Side-chain requirements of a nanobody designed against an IS200/IS605 family transposase

The surface covered by the binder was a helical face of an IS200/IS605 family transposase from Luteolibacter, where small and hydrophobic residues lay among aromatic, polar and charged ones. The target sequence may represent only one domain of that protein, and the binder was a nanobody (VHH) of 114 residues. All structures and effects on binding described here were computed, not measured, and however plausible, they remain predictions.

Target sequence: MPSTHLALHIHVVFSTKDRQPLIHANWRDRLHAYLGGVAKQLEVVPEAIGGVADHVHLLLGIPATVALAPVVRGIKAVSSRWVHEEIGLTKFSWQEGYGAVSVSLPTADG

Starting nanobody: QVQLVESGGGLVQVGGSLRLSCVVSGSVIYLLIMGWYRQAPGKRREMVADIDIIGLARYAGSVKGRFTISRDNAKKTSYLQMNNVKPEDTGVYYCRLDSDDDYWGQGTQVTVSS

The two are predicted to dock like this:
């Protein structure tokens, strides 16, 4: 029964506090790049990252040995600090909580 | 059972240098933000420097250009290089780890003498 080395593909969504449209287009790509870097340091694979002014969505490849909740909490904590320090938007915060759905990825054709 | 142990404190002359180390031991999922705070007698504890998991550092204005924070993730260690120290740098320096919880060391004394 092969059950080792499982990778879960999780679609994670979280929003700005009160859905305020705080993630402006002129730095949104920088935020997404930062989230990808943080994900890698948290031992998950950032397969896709996107979003609009009031939320982000991440498609994460997560090894079976990695718990989702601490990953999402870590991503939210350091990215909030990043927005405060690098963007200067001190009123920025994430809404408590997140959505997560397990998904099946289409196999990439060679 | 997470422990943060500071070392490297002591007496240093004005204008001198000192390097503090903080080693994290125990079961910590991630080393998200490692930092240094200080408390002078009769003062509140203040942030000195911290560094995120990617290596992006920030500094209090009073130490910018004189202090450097770095981290070695493999050794679970942060370092605070204190250069050109001033009398107002005297205090107890505390290591901090922001992770799944907020962890603090017991502190190490730094005393700047003229």

Residues were numbered sequentially along each chain, not by an antibody convention. In the starting model, the nanobody met the target mainly through its first two binding loops, CDR1 and CDR2. Every mutation was made in the nanobody and compared with the working design, meaning the best design up to that point.

Trial 1. Leu32→Asp replaced a CDR1 leucine that rested against Gly74 and Val78 of the target. The calculation strongly disfavored it, and the variant could not be placed on the target with confidence. A glycine beside a valine offers a shallow, nonpolar surface, where a carboxylate would probably lose its water without finding a partner.

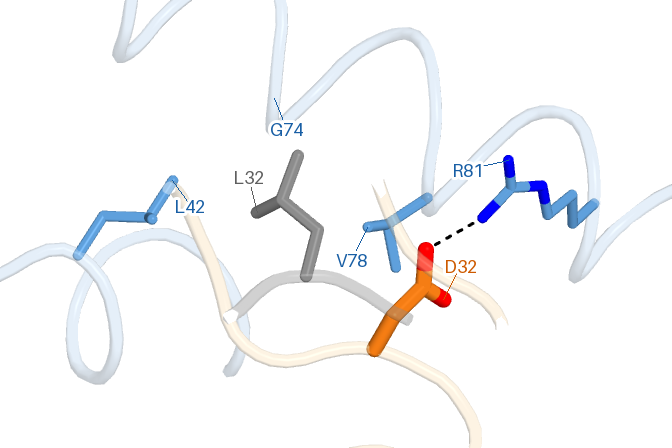
Leu32→Asp is shown near target Leu42, Gly74, Val78 and Arg81, with the old side chain in gray, the new one in orange and the target's residues in blue. The close-ups each come from a single predicted structure, whose polar contacts are dashed; only those that persist from model to model count as bonds in the text.

Trial 2. Ile53 of CDR2 lay against the target's Gln41, and Ile53→Gln put a polar amide in its place. This was heavily disfavored, and no reliable binding mode emerged. Although two glutamines can form hydrogen bonds, the result suggested that a compact hydrophobic group was more useful here.

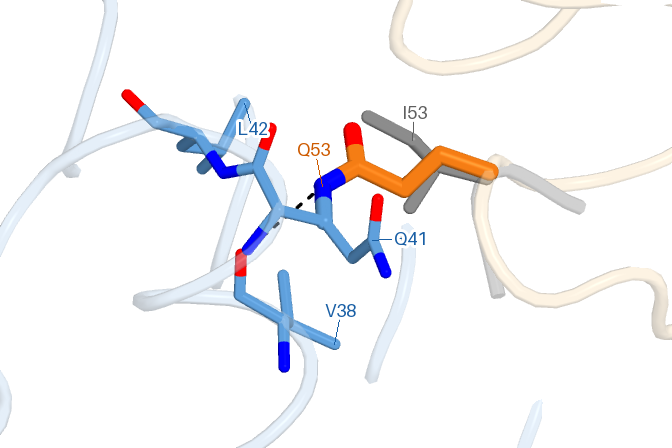
Ile53→Gln is shown with Val38, Gln41 and Leu42 of the target.

Trial 3. Tyr30→Val removed a CDR1 ring that touched target Leu42 and Pro70 and formed a hydrogen bond to the backbone of Leu42. The calculation disfavored the variant and left its position on the target uncertain. A short, branched valine presumably could not span the surface that the flat ring had covered.

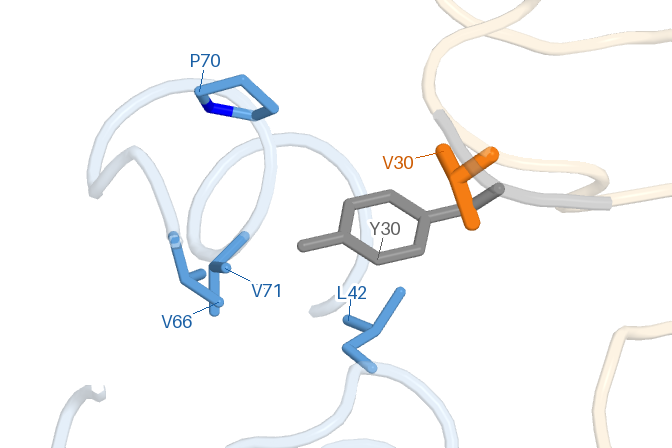
Tyr30→Val is shown beside target Leu42, Val66, Pro70 and Val71.

Trial 4. Leu56→Ala shortened a CDR2 side chain that only grazed the target's Arg81 and Trp82. The mutation was disfavored, with no dependable model of the complex. Such light contacts did not readily account for the loss, although the leucine may have sheltered the edge of the interface or supported its own loop.

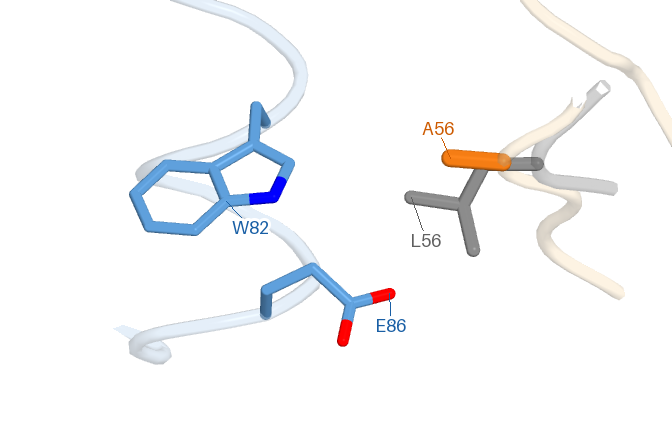
Leu56→Ala is shown with target Trp82 and Glu86.

Trial 5. Arg58→Lys kept the positive charge of a CDR2 residue that formed a salt bridge with target Glu85 and lay against both Glu85 and the like-charged Arg81. The calculation disfavored the exchange and produced no convincing pose. Charge alone was apparently insufficient. The flat guanidinium group of arginine can stack against another arginine while bonding to a carboxylate, an arrangement that lysine imitates poorly.

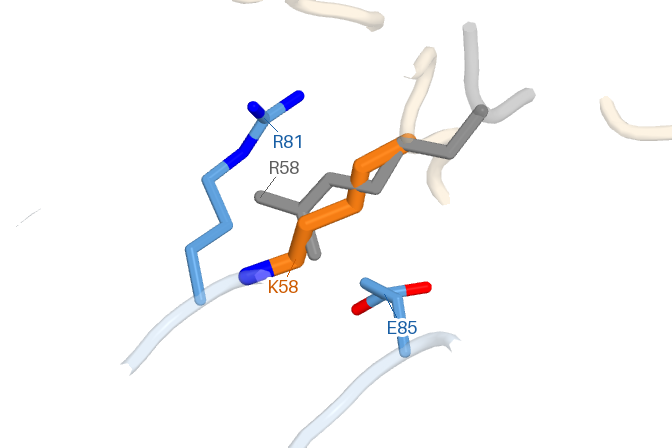
Arg58→Lys is shown next to the target's Arg81 and Glu85.

Trial 6. Ile29→Val took one carbon from a CDR1 side chain in contact with target Pro70. The calculation was essentially indifferent, and the working design was retained. Valine only brushed the proline, which suggested that close packing at this position contributed little.

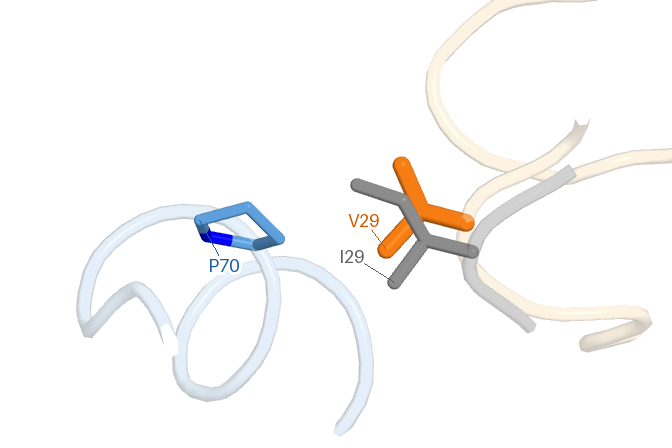
Ile29→Val is shown with Pro70 of the target.

Trial 7. Tyr30→His substituted a smaller ring for the tyrosine that lay on target Leu42 and Pro70 and bonded to the Leu42 backbone. This mutation was favored by the calculation and entered the working design. Histidine kept both packing contacts but not the hydrogen bond. Taken with the valine result, this implied that a flat ring mattered more than that bond, though the contacts did not explain why histidine surpassed tyrosine.

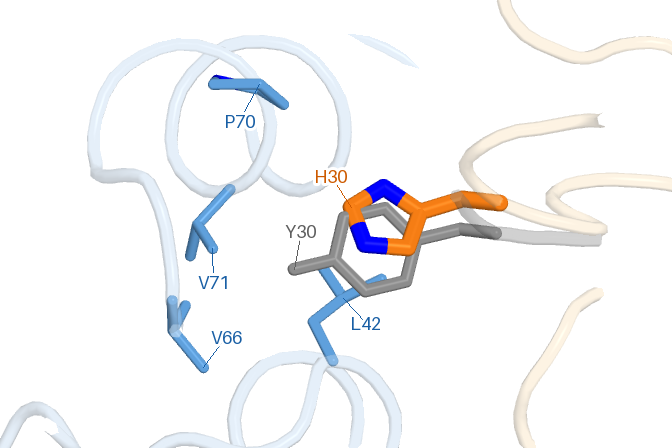
Tyr30→His is shown among target Leu42, Val66, Pro70 and Val71.

Trial 8. Asp100→Ser neutralized a CDR3 residue that made only glancing contact with the target's Arg73. It was strongly disfavored, and the modelled complex became unreliable. The penalty was larger than the contact would suggest. One possibility was that attraction between aspartate and arginine, which does not require tight packing, helped to orient the nanobody.

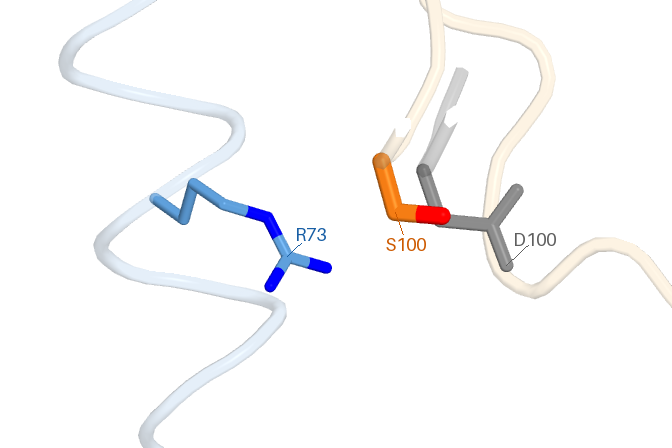
Asp100→Ser is shown with target Arg73.

Trial 9. Asp52 of CDR2 touched the target's Tyr34, formed a hydrogen bond with it and made a salt bridge with target Arg81. Asp52→Thr offered a hydroxyl on a side chain of similar size. The calculation disfavored it by a wide margin and found no trustworthy pose. Threonine can form hydrogen bonds, but it lacks the charge that had probably allowed one small residue to hold both partners.

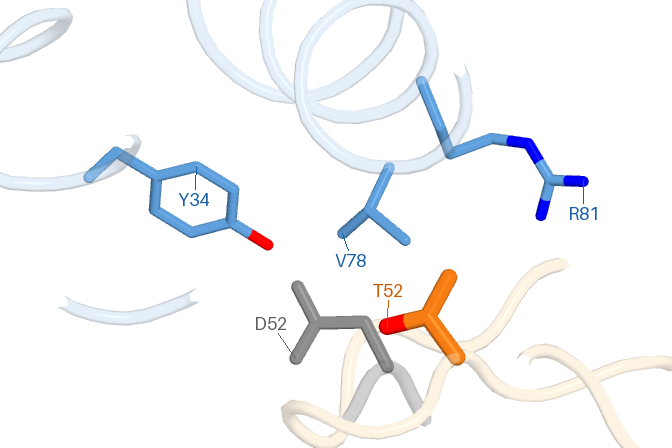
Asp52→Thr is shown with the target's Tyr34, Val78 and Arg81.

Trial 10. Asp52→Tyr exchanged the same link to target Tyr34 and Arg81 for a large aromatic side chain. This too was strongly disfavored, with no confidently placed complex. A tyrosine ring can in principle pair with the positive charge of an arginine, but here it apparently could not substitute for the salt bridge, and its bulk may have added to the difficulty.

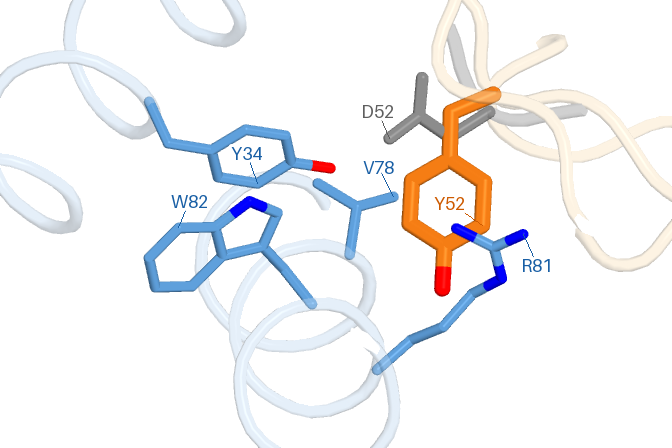
Asp52→Tyr is shown with the variant laid onto the earlier design's pose, near target Tyr34, Val78, Arg81 and Trp82.

Trial 11. Asp52→Leu roughly preserved the branched shape of the aspartate between target Tyr34 and Arg81 while removing its polarity. The variant was sharply disfavored, and its binding mode was unresolved. Since small polar, aromatic and aliphatic replacements had all fared poorly, the simplest inference was that the site depended on the carboxylate.

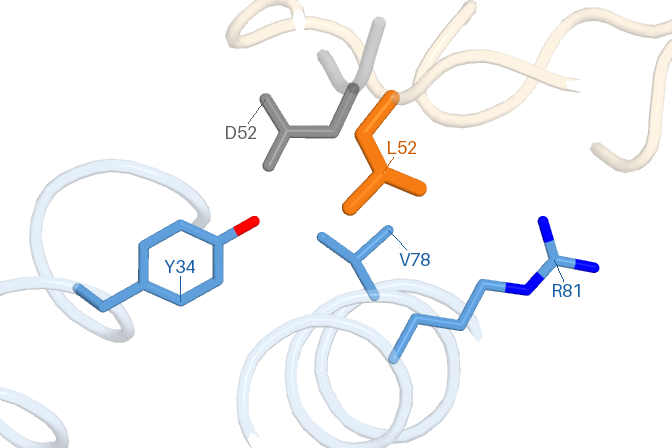
Asp52→Leu is shown beside target Tyr34, Val78 and Arg81.

Trial 12. Ile54→Leu moved the branch point of a CDR2 side chain that lay against Tyr34, Gly37, Val38 and Gln41 of the target. The calculation strongly favored it, and it joined His30 in the working design. Leucine touched the same four residues, but contacts shifted elsewhere. The nanobody's Leu32 reached target Leu42, its Asp52 met target Val78, and its Asp50 gained a backbone hydrogen bond with target Arg81, while its Ile33 lost contact with Val78. Branching farther from the backbone may have fitted the hollow at Gly37 better and let both loops settle against the helices.

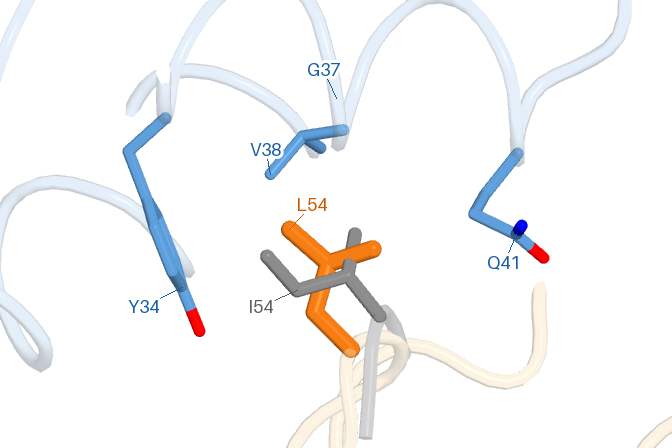
Ile54→Leu is shown against target Tyr34, Gly37, Val38 and Gln41.

Trial 13. Leu32→Phe enlarged the side chain that now rested on target Leu42, Gly74 and Val78. The mutation was disfavored. Phenylalanine kept those contacts and added target Val38 and Val71, and the nanobody's Ile33 gained contact with target Ala77 and Val78. However, the salt bridge from nanobody Arg58 to target Glu85 disappeared. The ring may have shifted the binder enough that the extra packing came at the expense of the fit elsewhere.

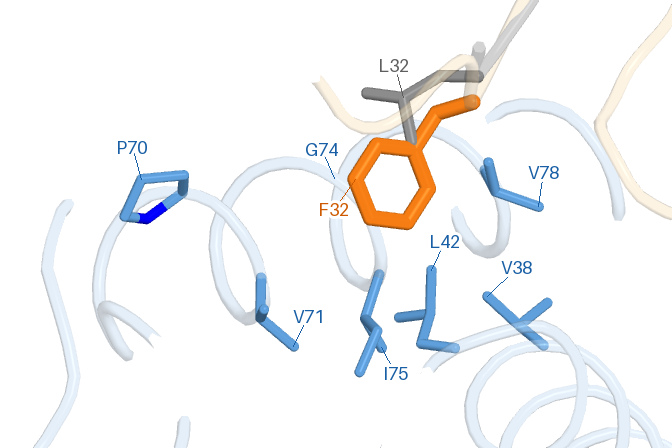
Leu32→Phe is shown with target Val38, Leu42, Pro70, Val71, Gly74, Ile75 and Val78.

Trial 14. Ile53→Arg placed a long, charged side chain where isoleucine met the target's Gln41. The calculation weighed heavily against it and gave no credible placement. As with glutamine, a flexible side chain with a polar tip seemed a poor substitute for compact hydrophobic packing.

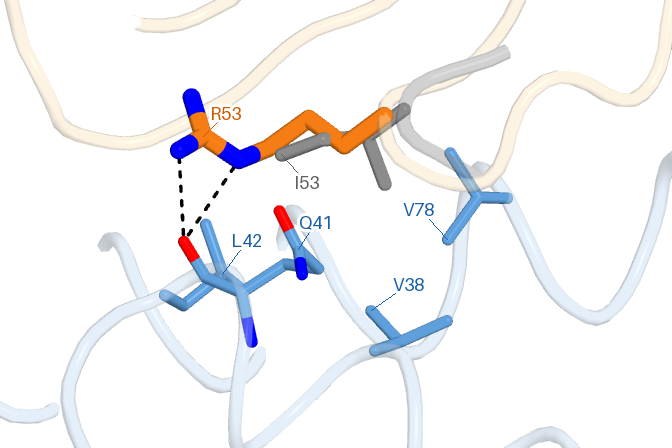
Ile53→Arg is shown near the target's Val38, Gln41, Leu42 and Val78.

Trial 15. Asp50→Leu removed a CDR2 carboxylate from a residue that engaged target Arg81 through both a salt bridge and a backbone hydrogen bond. It was strongly disfavored. Leucine made no lasting contact with the target. The nanobody's Asp52 also lost its salt bridge to Arg81 and its contact with target Val78, and its Leu54 parted from target Gln41. A new bridge from nanobody Asp98 to Arg81 and renewed packing of nanobody Ile33 on Val78 did not compensate. Asp50 thus appeared to hold the arginine where Asp52 could share it.

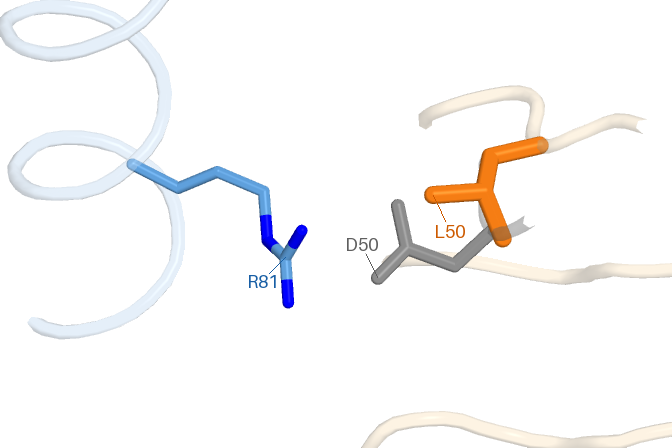
Asp50→Leu is shown with Arg81 of the target.

Trial 16. Ile51→Leu altered a CDR2 residue that made only marginal contact with target Arg81. The calculation disfavored it severely. Leucine touched the arginine just as lightly, so the contacts did not explain the result. This position usually faces the core of a nanobody, and its shape may have helped to align the flanking Asp50 and Asp52.

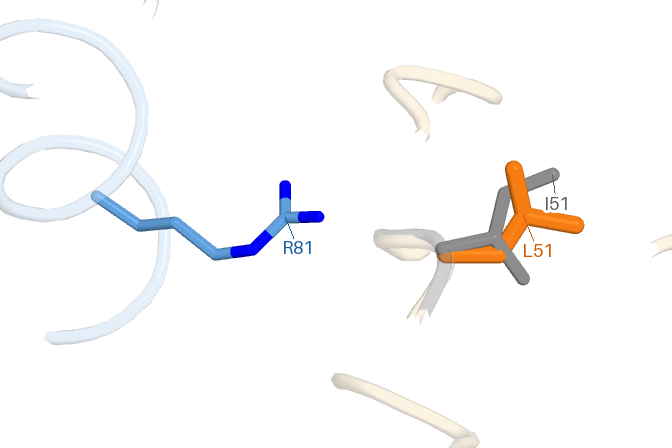
Ile51→Leu is shown near target Arg81.

Trial 17. Ile51→Tyr introduced a much larger side chain at the same position, on the fringe of target Arg81. This variant was also strongly disfavored. Contact with the arginine remained minimal, but the nanobody's Arg58 lost its salt bridge to target Glu85. Both substitutions were consistent with a structural role for isoleucine in supporting CDR2.

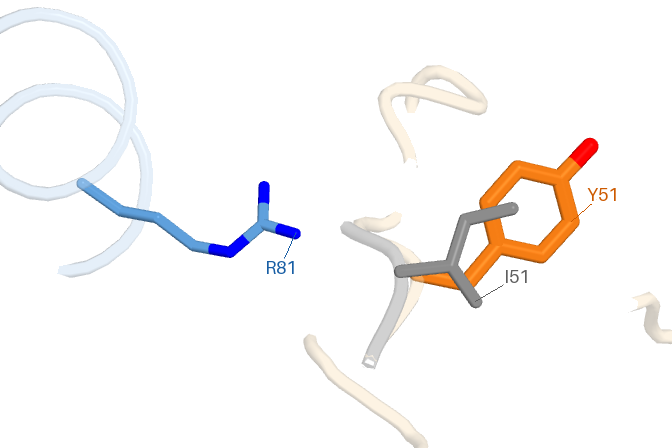
Ile51→Tyr is shown with the target's Arg81.

Trial 18. Leu54→Phe put an aromatic ring in place of the leucine that touched target Tyr34, Gly37, Val38 and Gln41. The mutation was disfavored by a large margin. Phenylalanine contacted the same four residues, while the nanobody's Leu32 and Ile33 gained contacts with target Val38 and Val78, respectively. Because isoleucine, leucine and phenylalanine all had the same partners, their differences probably lay in exact shape, which the contacts alone did not reveal.

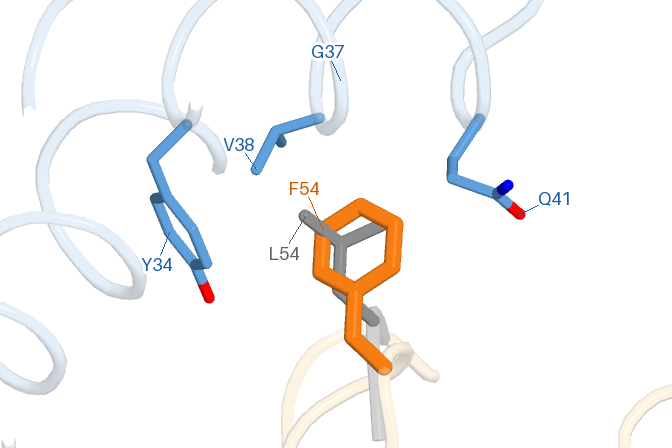
Leu54→Phe is shown against Tyr34, Gly37, Val38 and Gln41 of the target.

The best design overall was the one reached in trial 12, carrying Tyr30→His/Ile54→Leu. The calculation strongly favored it over the starting nanobody and modelled its interface with confidence.

Final nanobody: QVQLVESGGGLVQVGGSLRLSCVVSGSVIHLLIMGWYRQAPGKRREMVADIDILGLARYAGSVKGRFTISRDNAKKTSYLQMNNVKPEDTGVYYCRLDSDDDYWGQGTQVTVSS

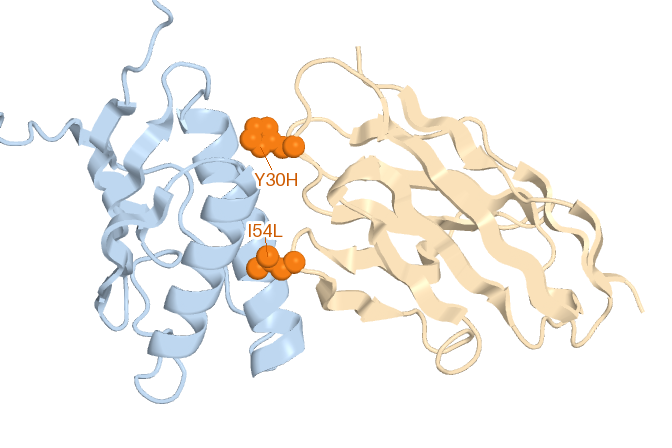
The whole final complex is shown with the target in pale blue, the nanobody in pale orange and the side chains changed by Tyr30→His/Ile54→Leu as orange spheres.

In this model, the nanobody's Leu56 lay against target Trp82 and Glu86 and made a backbone hydrogen bond with target Arg81, which nanobody Ile33 also touched. Its Asp100 rested on target Pro70 and formed a salt bridge with target Arg73, offering a possible explanation for the sensitivity of positions 56 and 100. The nanobody's framework residue Asn73, which was not varied, formed a hydrogen bond with target Gln41.

Against this target, the predictions favored a binder that combined specific charge pairing with closely fitted hydrophobic side chains. The charged part centered on target Arg81, held by aspartates at binder positions 50 and 52, the latter also bonding to target Tyr34. Arginine at binder position 58 suited target Glu85, and aspartate at 100 suited target Arg73. For packing, the predictions favored leucine at binder position 54 against target Tyr34, Gly37, Val38 and Gln41, leucine at 32 over target Leu42, Gly74 and Val78, and a flat ring at 30, preferably histidine, on target Leu42 and Pro70. Isoleucine at binder positions 51 and 53 and leucine at 56 were best retained, whereas position 29 accepted valine. The changes to avoid, by these predictions, were neutralizing the interface aspartates, exchanging Arg58 for lysine, shrinking positions 30 or 56 to small aliphatic residues, reshaping position 51, placing polar or charged groups at 32 or 53, and enlarging the leucines at 32 or 54 to phenylalanine, even where doing so added contacts.